# Side chain by side chain: a nanobody against an AlpA family protein

The surface this nanobody covers on its target, a bacterial AlpA family phage regulatory protein, is built mainly from two helical stretches and the loops beside them. Hydrophobic side chains make up much of it, with polar and charged groups close by.

Target sequence: MNETLVTNQLSGFLRLEQVLQLIPVSKATWWNGCRSGQFPKPYKLAPRVTAWKANDIRQWIERFDSTYPATEI

Starting nanobody: QVQLVESGGALVQPGGSLRLSCAASGFTSNIVLIRWYRQAPGKEREWVAAILTKVDDLTYEDSVKGRFTISRDDARNTVYLQMNSLKPEDTAVYYCAALAMTYDPRRGRVRASNHWGQGTQVTVSS

The two are predicted to dock like this:
């Protein structure tokens, strides 16, 4: 197999367990937010392989950096 | 409270190497993103590199790709920036920044806070 042909297919993707290490919500909350559009959309990379683009997760996290200071009550 | 301290900045010749450290202390378990920025004299602060700490997803600004590398040491709560093939254009104060996230179950919301270090000077000159 030519390494060049597959170099970018899985690069920059996170599986659910990795996403939940970064974003401190329950699995149920995460899926509900993905369904509603609150969280970044998932991609099916293969049968039974669902993942999120790492760049989409990072951009979502960064919304709290410059625009949303720590939220008070 | 998260506190960050950068170190490792120095004067080096063009083509040289430096390793910067960003040591975190306090409530560090909630840090999810560490970024490096730099600010050259008379210029705006610019983003250099980032790591999603718990999953080791690394991103670099185009002008530093292949020359700069992020790594980390979890036991010391420290992120490193290895800088190779340094150019005069890399001269700047380098800052690390951490974004911490927690969940507020009473409000059903994610809370975030940003933390910055004091910076460390890197000078690349003959």
């Amino acid at each position: 197999m030519n390494e060049t042909l597959v170099t970018n297919q899985l690069s920059g993707f996170l599986r659910l367990e990795q996403v939940l290490q970064l974003i401190p919500v329950s699995k149920a909350t995460w899926w509900n937010g993905c369904r509603s559009g609150q969280f970044p959309k998932p991609y099916k990379l293969a049968p039974r392989v669902t993942a999120w683009k790492a760049n989409d997760i990072r951009q979502w996290i960064e919304r709290f950096d410059s625009t949303y200071p720590a939220t008070e009550i | 409270q998260v506190q960050l301290v950068e170190s490792g900045g120095a004067l080096v010749q063009p083509g040289g190497s430096l390793r910067l450290s960003c040591a975190a202390s306090g409530f560090t378990s909630n840090i999810v993103l560490i970024r490096w920025y730099r600010q050259a004299p008379g210029k705006e602060r610019e983003w250099v590199a980032a790591i999603l700490t718990k999953v080791d997803d690394l991103t670099y600004e185009d002008s530093v790709k292949g020359r700069f590398t992020i790594s980390r040491d979890d036991a010391r709560n420290t992120v490193y920036l290895q800088m190779n093939s340094l150019k005069p254009e890399d001269t700047a104060v380098y800052y690390c920044a951490a974004l911490a996230m927690t969940y507020d179950p009473r409000r059903g919301r994610v809370r975030a806070s940003n933390h910055w270090g004091q910076g460390t000077q890197v000078t690349v000159s003959s």

Every structure and binding verdict here is computed, not measured. Each trial makes one substitution in the parent, the best design so far. Residues are numbered sequentially along each chain, without an antibody numbering scheme.

## Trial 1: M101R

The binder's Met101, in CDR3, lies against the target's Pro24, Trp60, Ile61 and Phe64. Arginine here is predicted to be deleterious, and the parent stays. The model cannot place the variant reliably, perhaps because a charge is costly to bury among such nonpolar neighbours.

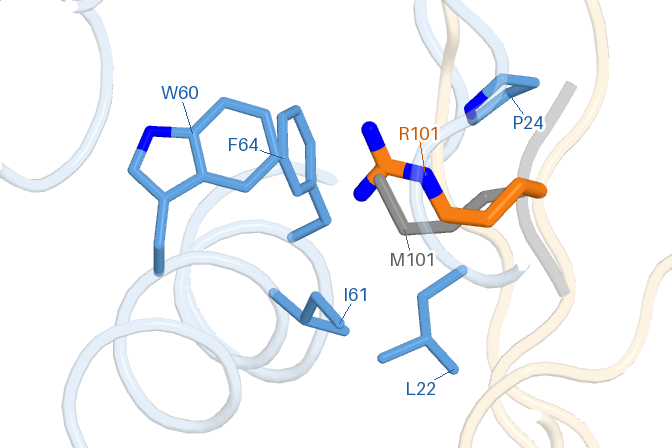
M101R laid onto the parent's pose, with the old side chain gray, the new one orange and target Leu22, Pro24, Trp60, Ile61 and Phe64 blue. These views use one predicted model apiece and draw its polar contacts as dashes; only those that persist from model to model count as bonds in the text.

## Trial 2: L99I

Leu99 in CDR3 touches the target's Ile61 and Phe64. Swapping it for isoleucine gives a far better predicted binder, which becomes the parent. Ile99 meets target Ile61 and Asp65. The two side chains are the same size, so the gain probably comes from branching closer to the backbone.

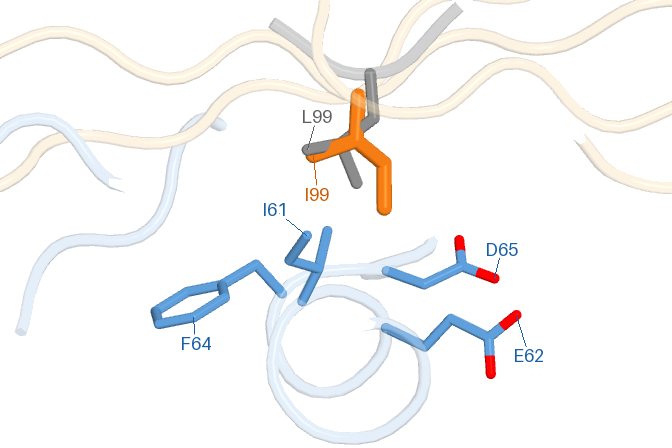
L99I with target Ile61, Glu62, Phe64 and Asp65.

## Trial 3: I99G

Glycine removes the Ile99 side chain that rests on the target's Ile61 and Asp65. The variant underperforms badly in silico. Gly99 makes no lasting contact, and binder Arg35 loses its salt bridge to Asp65. Packing gained elsewhere apparently cannot make up for the gap.

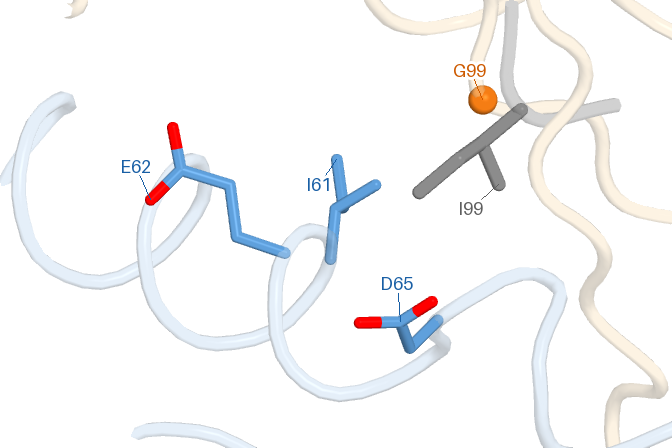
I99G with target Ile61, Glu62 and Asp65.

## Trial 4: L33V

Leu33 in CDR1 spans Arg58, Ile61 and Glu62 on a target helix. With valine, the design is much less likely to bind, by the model. Val33 reaches only Ile61, the pose shifts, and binder Arg35 loses a salt bridge to Glu62. Leucine's extra length seems to help seat the binder.

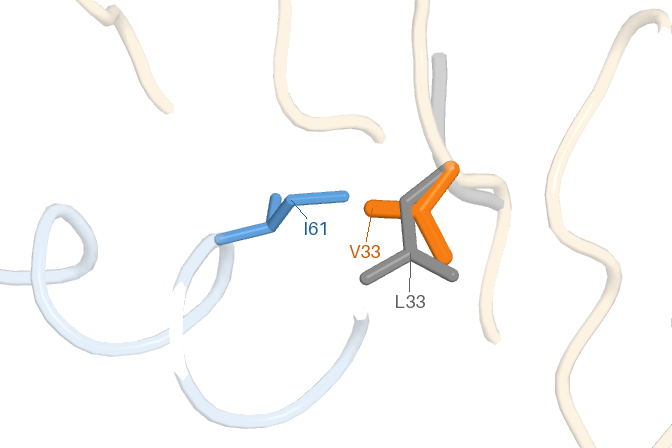
L33V beside target Ile61, with the parent laid onto the new pose.

## Trial 5: M101L

Leucine replaces Met101 against the target's Pro24, Trp60, Ile61 and Phe64. This substitution is predicted to be beneficial and is carried forward alongside L99I. Leu101 itself rests only on Pro24, but binder Val110 now reaches Trp60. A compact hydrophobic residue may let the surrounding loop settle more closely.

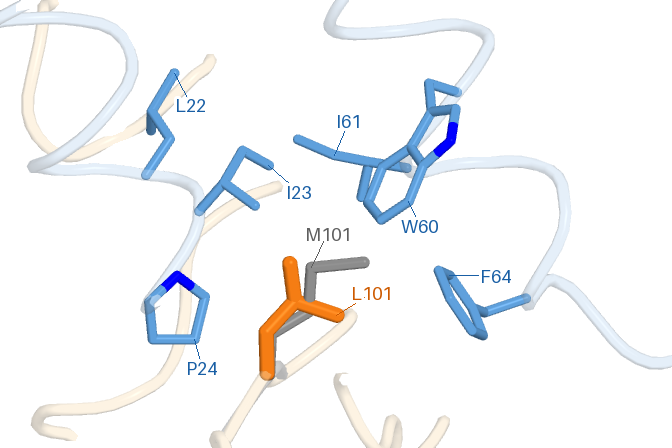
M101L with target Leu22, Ile23, Pro24, Trp60, Ile61 and Phe64.

## Trial 6: L52I

In CDR2, Leu52 sits against the target's Leu22 and Arg58. Isoleucine makes a far poorer predicted binder, so leucine stays. There is no trustworthy pose to explain the loss, though the early branch that suits position 99 may fit awkwardly here.

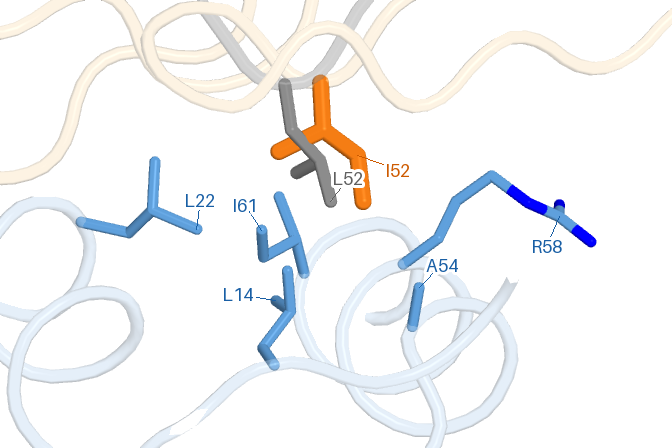
L52I with target Leu14, Leu22, Ala54, Arg58 and Ile61.

## Trial 7: V55G

Val55 in CDR2 nestles against the target's Leu14, Gln18 and Leu22. The glycine variant underperforms in silico. Gly55 only grazes Leu14 and Gln18. The lost hydrophobic packing probably outweighs gains elsewhere, which include a salt bridge from binder Asp57 to target Arg58.

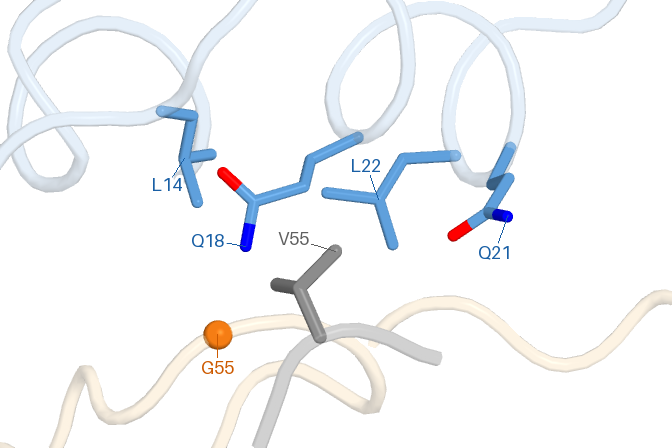
V55G with target Leu14, Gln18, Gln21 and Leu22.

## Trial 8: V55Y

The same valine, on target Leu14, Gln18 and Leu22, now becomes tyrosine. The change is predicted to be strongly deleterious. Tyr55 keeps those partners and hydrogen-bonds to target Gln21 and the Gln18 backbone. However, binder Lys54 and Val110 lose packing, and binder Asp104 nears the like-charged target Glu72. Accommodating the ring may cost more than its contacts repay.

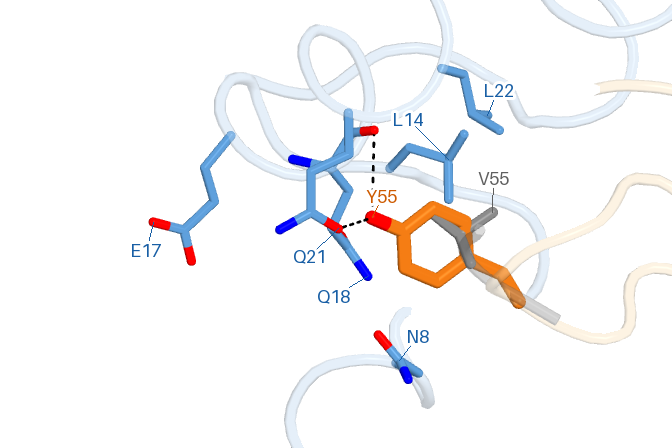
V55Y with target Asn8, Leu14, Glu17, Gln18, Gln21 and Leu22.

## Trial 9: N114H

Asn114 in CDR3 hydrogen-bonds to the backbone of target Phe64 and touches Asp65. Histidine makes binding less likely, by the model. His114 still touches Asp65, but the hydrogen bond goes, as does binder Val110's contact with target Trp60. The ring probably cannot reproduce the small amide's geometry.

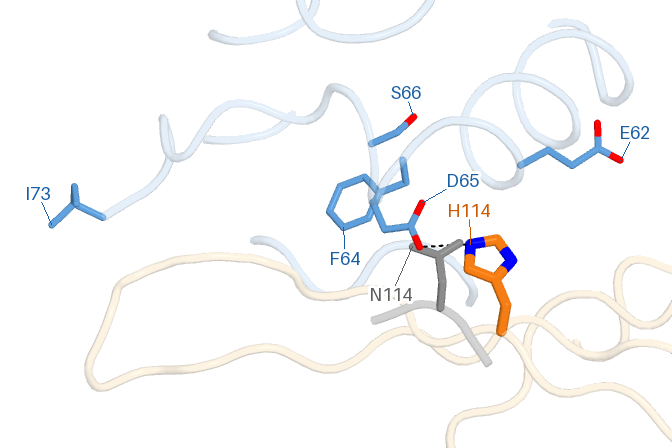
N114H with target Glu62, Phe64, Asp65, Ser66 and Ile73.

## Trial 10: Y103M

Tyr103 in CDR3 covers Pro24 and Val25 in a target loop. Substituting methionine yields a poorer predicted binder. Met103 keeps Pro24 but loses Val25, suggesting that a broad ring covers this patch better than a thin, flexible chain.

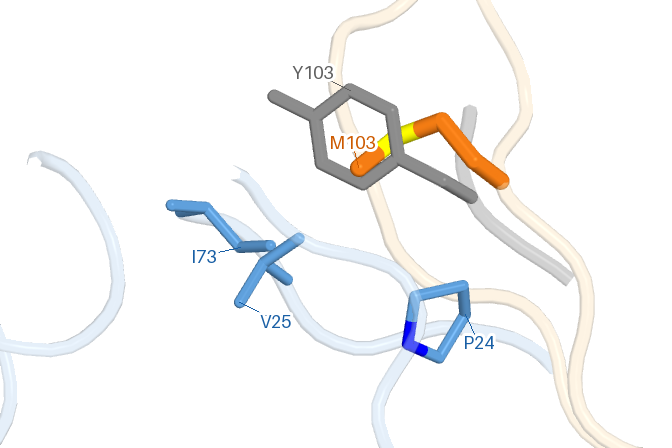
Y103M beside target Pro24, Val25 and Ile73, with the parent laid onto the new pose.

## Trial 11: K54T

Lys54 in CDR2 leans on the target's Gln21. With threonine there, the design underperforms by a wide margin in silico. Thr54 merely brushes target Gln21 and Leu22, and the binder moves. A short, branched side chain likely lacks the reach this position needs.

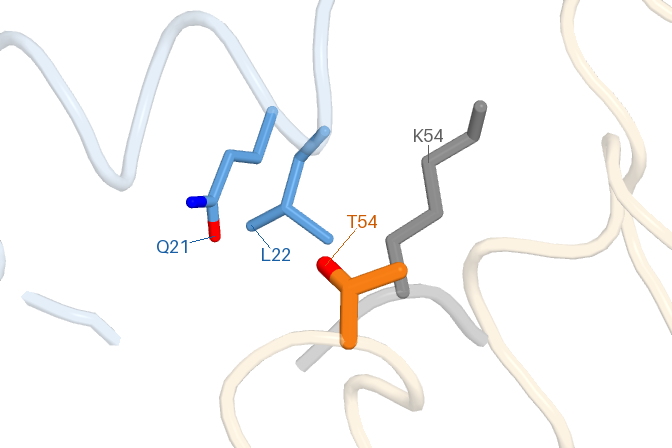
K54T with target Gln21 and Leu22.

## Trial 12: R35N

Arg35 in CDR1 forms salt bridges with the target's Glu62 and Asp65. Asparagine is predicted to be highly deleterious. Asn35 manages a hydrogen bond to Glu62, but a short, neutral amide seems a poor replacement for a positive charge between two acids.

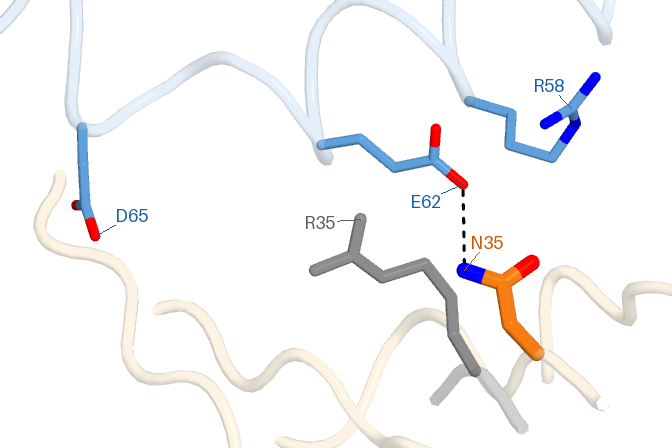
R35N with target Arg58, Glu62 and Asp65.

## Trial 13: K54Y

Tyrosine takes the place of Lys54 beside target Gln21. The result is a poorer predicted binder, and lysine stays. Tyr54 preserves the Gln21 contact, while binder Ile99 loses touch with target Asp65. Reaching Gln21 may explain why tyrosine costs less than threonine, though lysine's flexibility or charge seems to matter too.

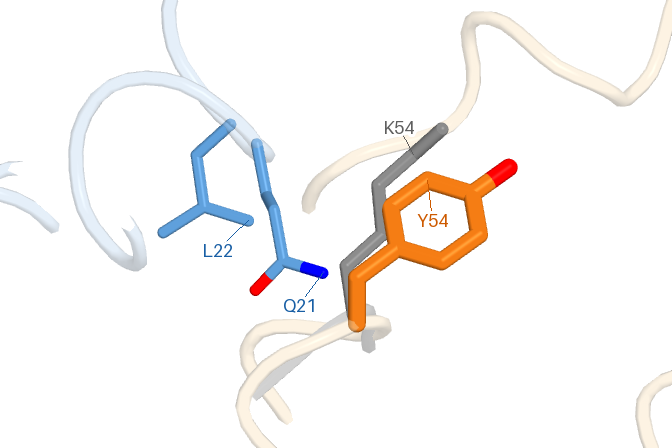
K54Y with target Gln21 and Leu22.

## Trial 14: N114M

Asn114, which touches target Asp65 and bonds to the Phe64 backbone, becomes methionine. By the model, this variant is far less likely to bind. Met114 lies against Asp65, but its side chain cannot donate a hydrogen bond. As with histidine, contact alone appears insufficient.

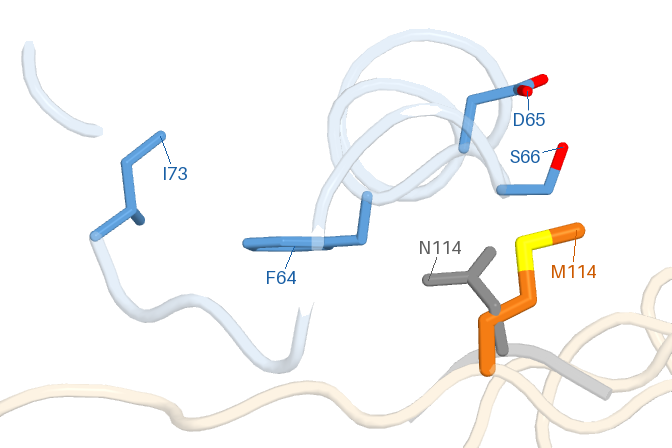
N114M with target Phe64, Asp65, Ser66 and Ile73.

## Trial 15: R35H

Histidine replaces Arg35, the binder's link to target Glu62 and Asp65. In silico, the variant underperforms severely, and no dependable pose emerges. Histidine is shorter than arginine and mostly uncharged at neutral pH, so it probably cannot bridge the acids.

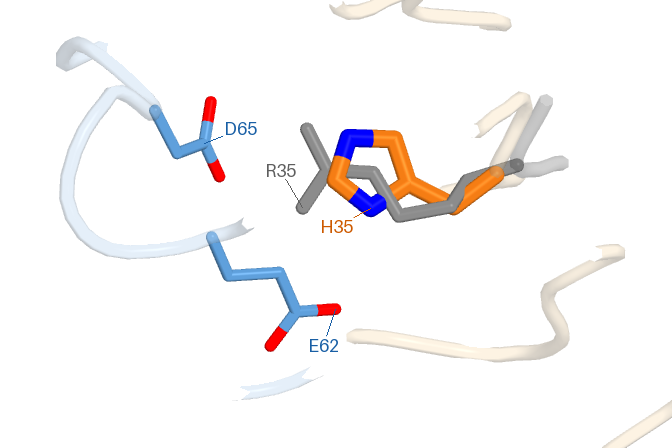
R35H with target Glu62 and Asp65.

## Trial 16: A112G

Ala112 in CDR3 touches the target's Phe64, and glycine removes its methyl group. The variant outperforms the parent in silico and takes its place. The pose shifts, Gly112 forms a backbone-to-backbone hydrogen bond with target Thr71, and binder Ile99 trades target Asp65 for Phe64. Glycine's small size and flexibility may let CDR3 pair with the target's strand.

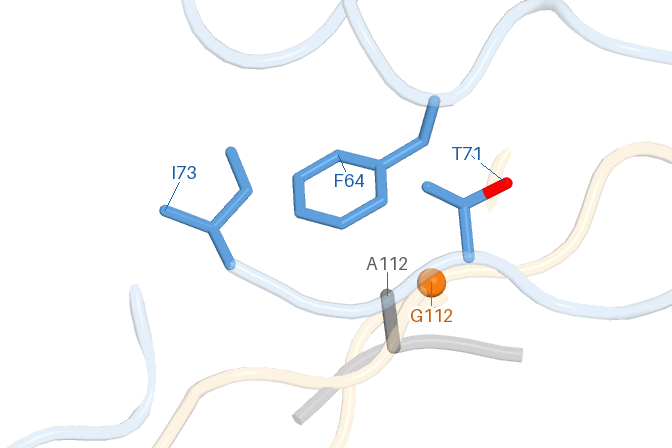
A112G with target Phe64, Thr71 and Ile73.

## Trial 17: R35S

In the new parent, Arg35 still pairs with target Glu62 and Asp65. Serine produces a much poorer predicted binder. Ser35 hardly reaches Glu62, and binder Asp57 comes away from target Ala54. Like asparagine and histidine, serine presumably lacks the necessary length and charge.

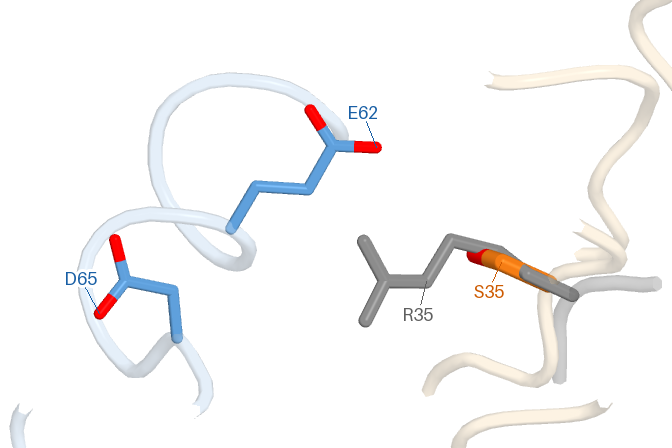
R35S with target Glu62 and Asp65.

## Trial 18: Y103F

Phenylalanine removes the hydroxyl from Tyr103, which lies over target Pro24 and Val25. The substitution is predicted to be neutral, so the parent keeps tyrosine. Phe103 holds both contacts, although binder Asn114 loses a hydrogen bond to the backbone of target Asp65. The ring appears to matter more than the hydroxyl.

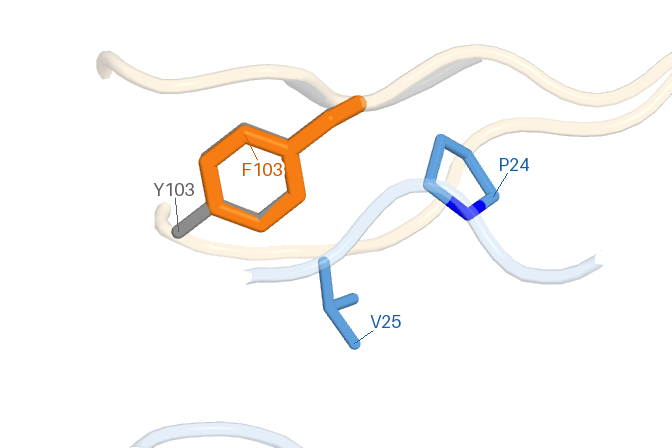
Y103F with target Pro24 and Val25.

## The best design

The top-ranked variant carries L99I, M101L and A112G. It is a far better predicted binder than the start, and its interface is modelled with confidence.

Final nanobody: QVQLVESGGALVQPGGSLRLSCAASGFTSNIVLIRWYRQAPGKEREWVAAILTKVDDLTYEDSVKGRFTISRDDARNTVYLQMNSLKPEDTAVYYCAAIALTYDPRRGRVRGSNHWGQGTQVTVSS

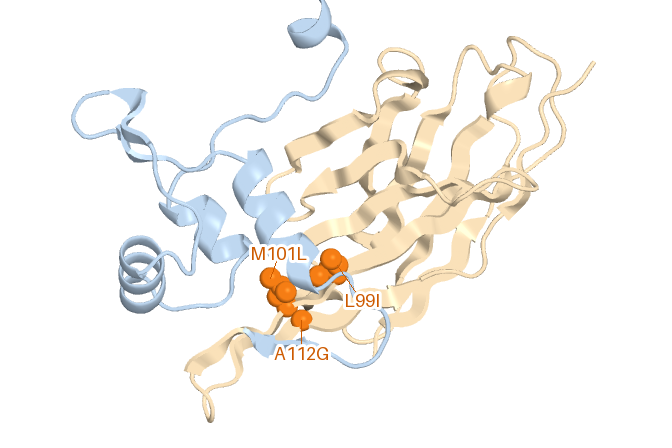
The whole final complex, with the target pale blue, the binder pale orange and the side chains that differ from the start as orange spheres.

## What this target wants

The predictions favor closely fitted hydrophobic side chains over the target's Leu22, Pro24, Ile61 and Phe64. On the binder, that means leucine at 33, 52 and 101, valine at 55, isoleucine at 99 and tyrosine or phenylalanine at 103. Shape counts, since the same leucine-to-isoleucine swap has opposite predicted effects at 99 and 52.

Around that core, the model prefers Arg35 facing target Glu62 and Asp65, Lys54 along target Gln21, and Asn114 hydrogen-bonding near target Asp65. It also favors glycine at 112, where CDR3 runs beside the target's strand. There, in the final model, binder Val110 pairs backbones with target Ile73, and binder Arg107 and Arg111 form salt bridges with target Glu72, though no trial tests these positions.

The predictions argue against putting arginine at 101, losing it at 35, shrinking 33, 54, 55 or 99, and giving up the amide at 114. They also discourage a bulky ring at 55, where added local contacts come with a much poorer predicted binder overall.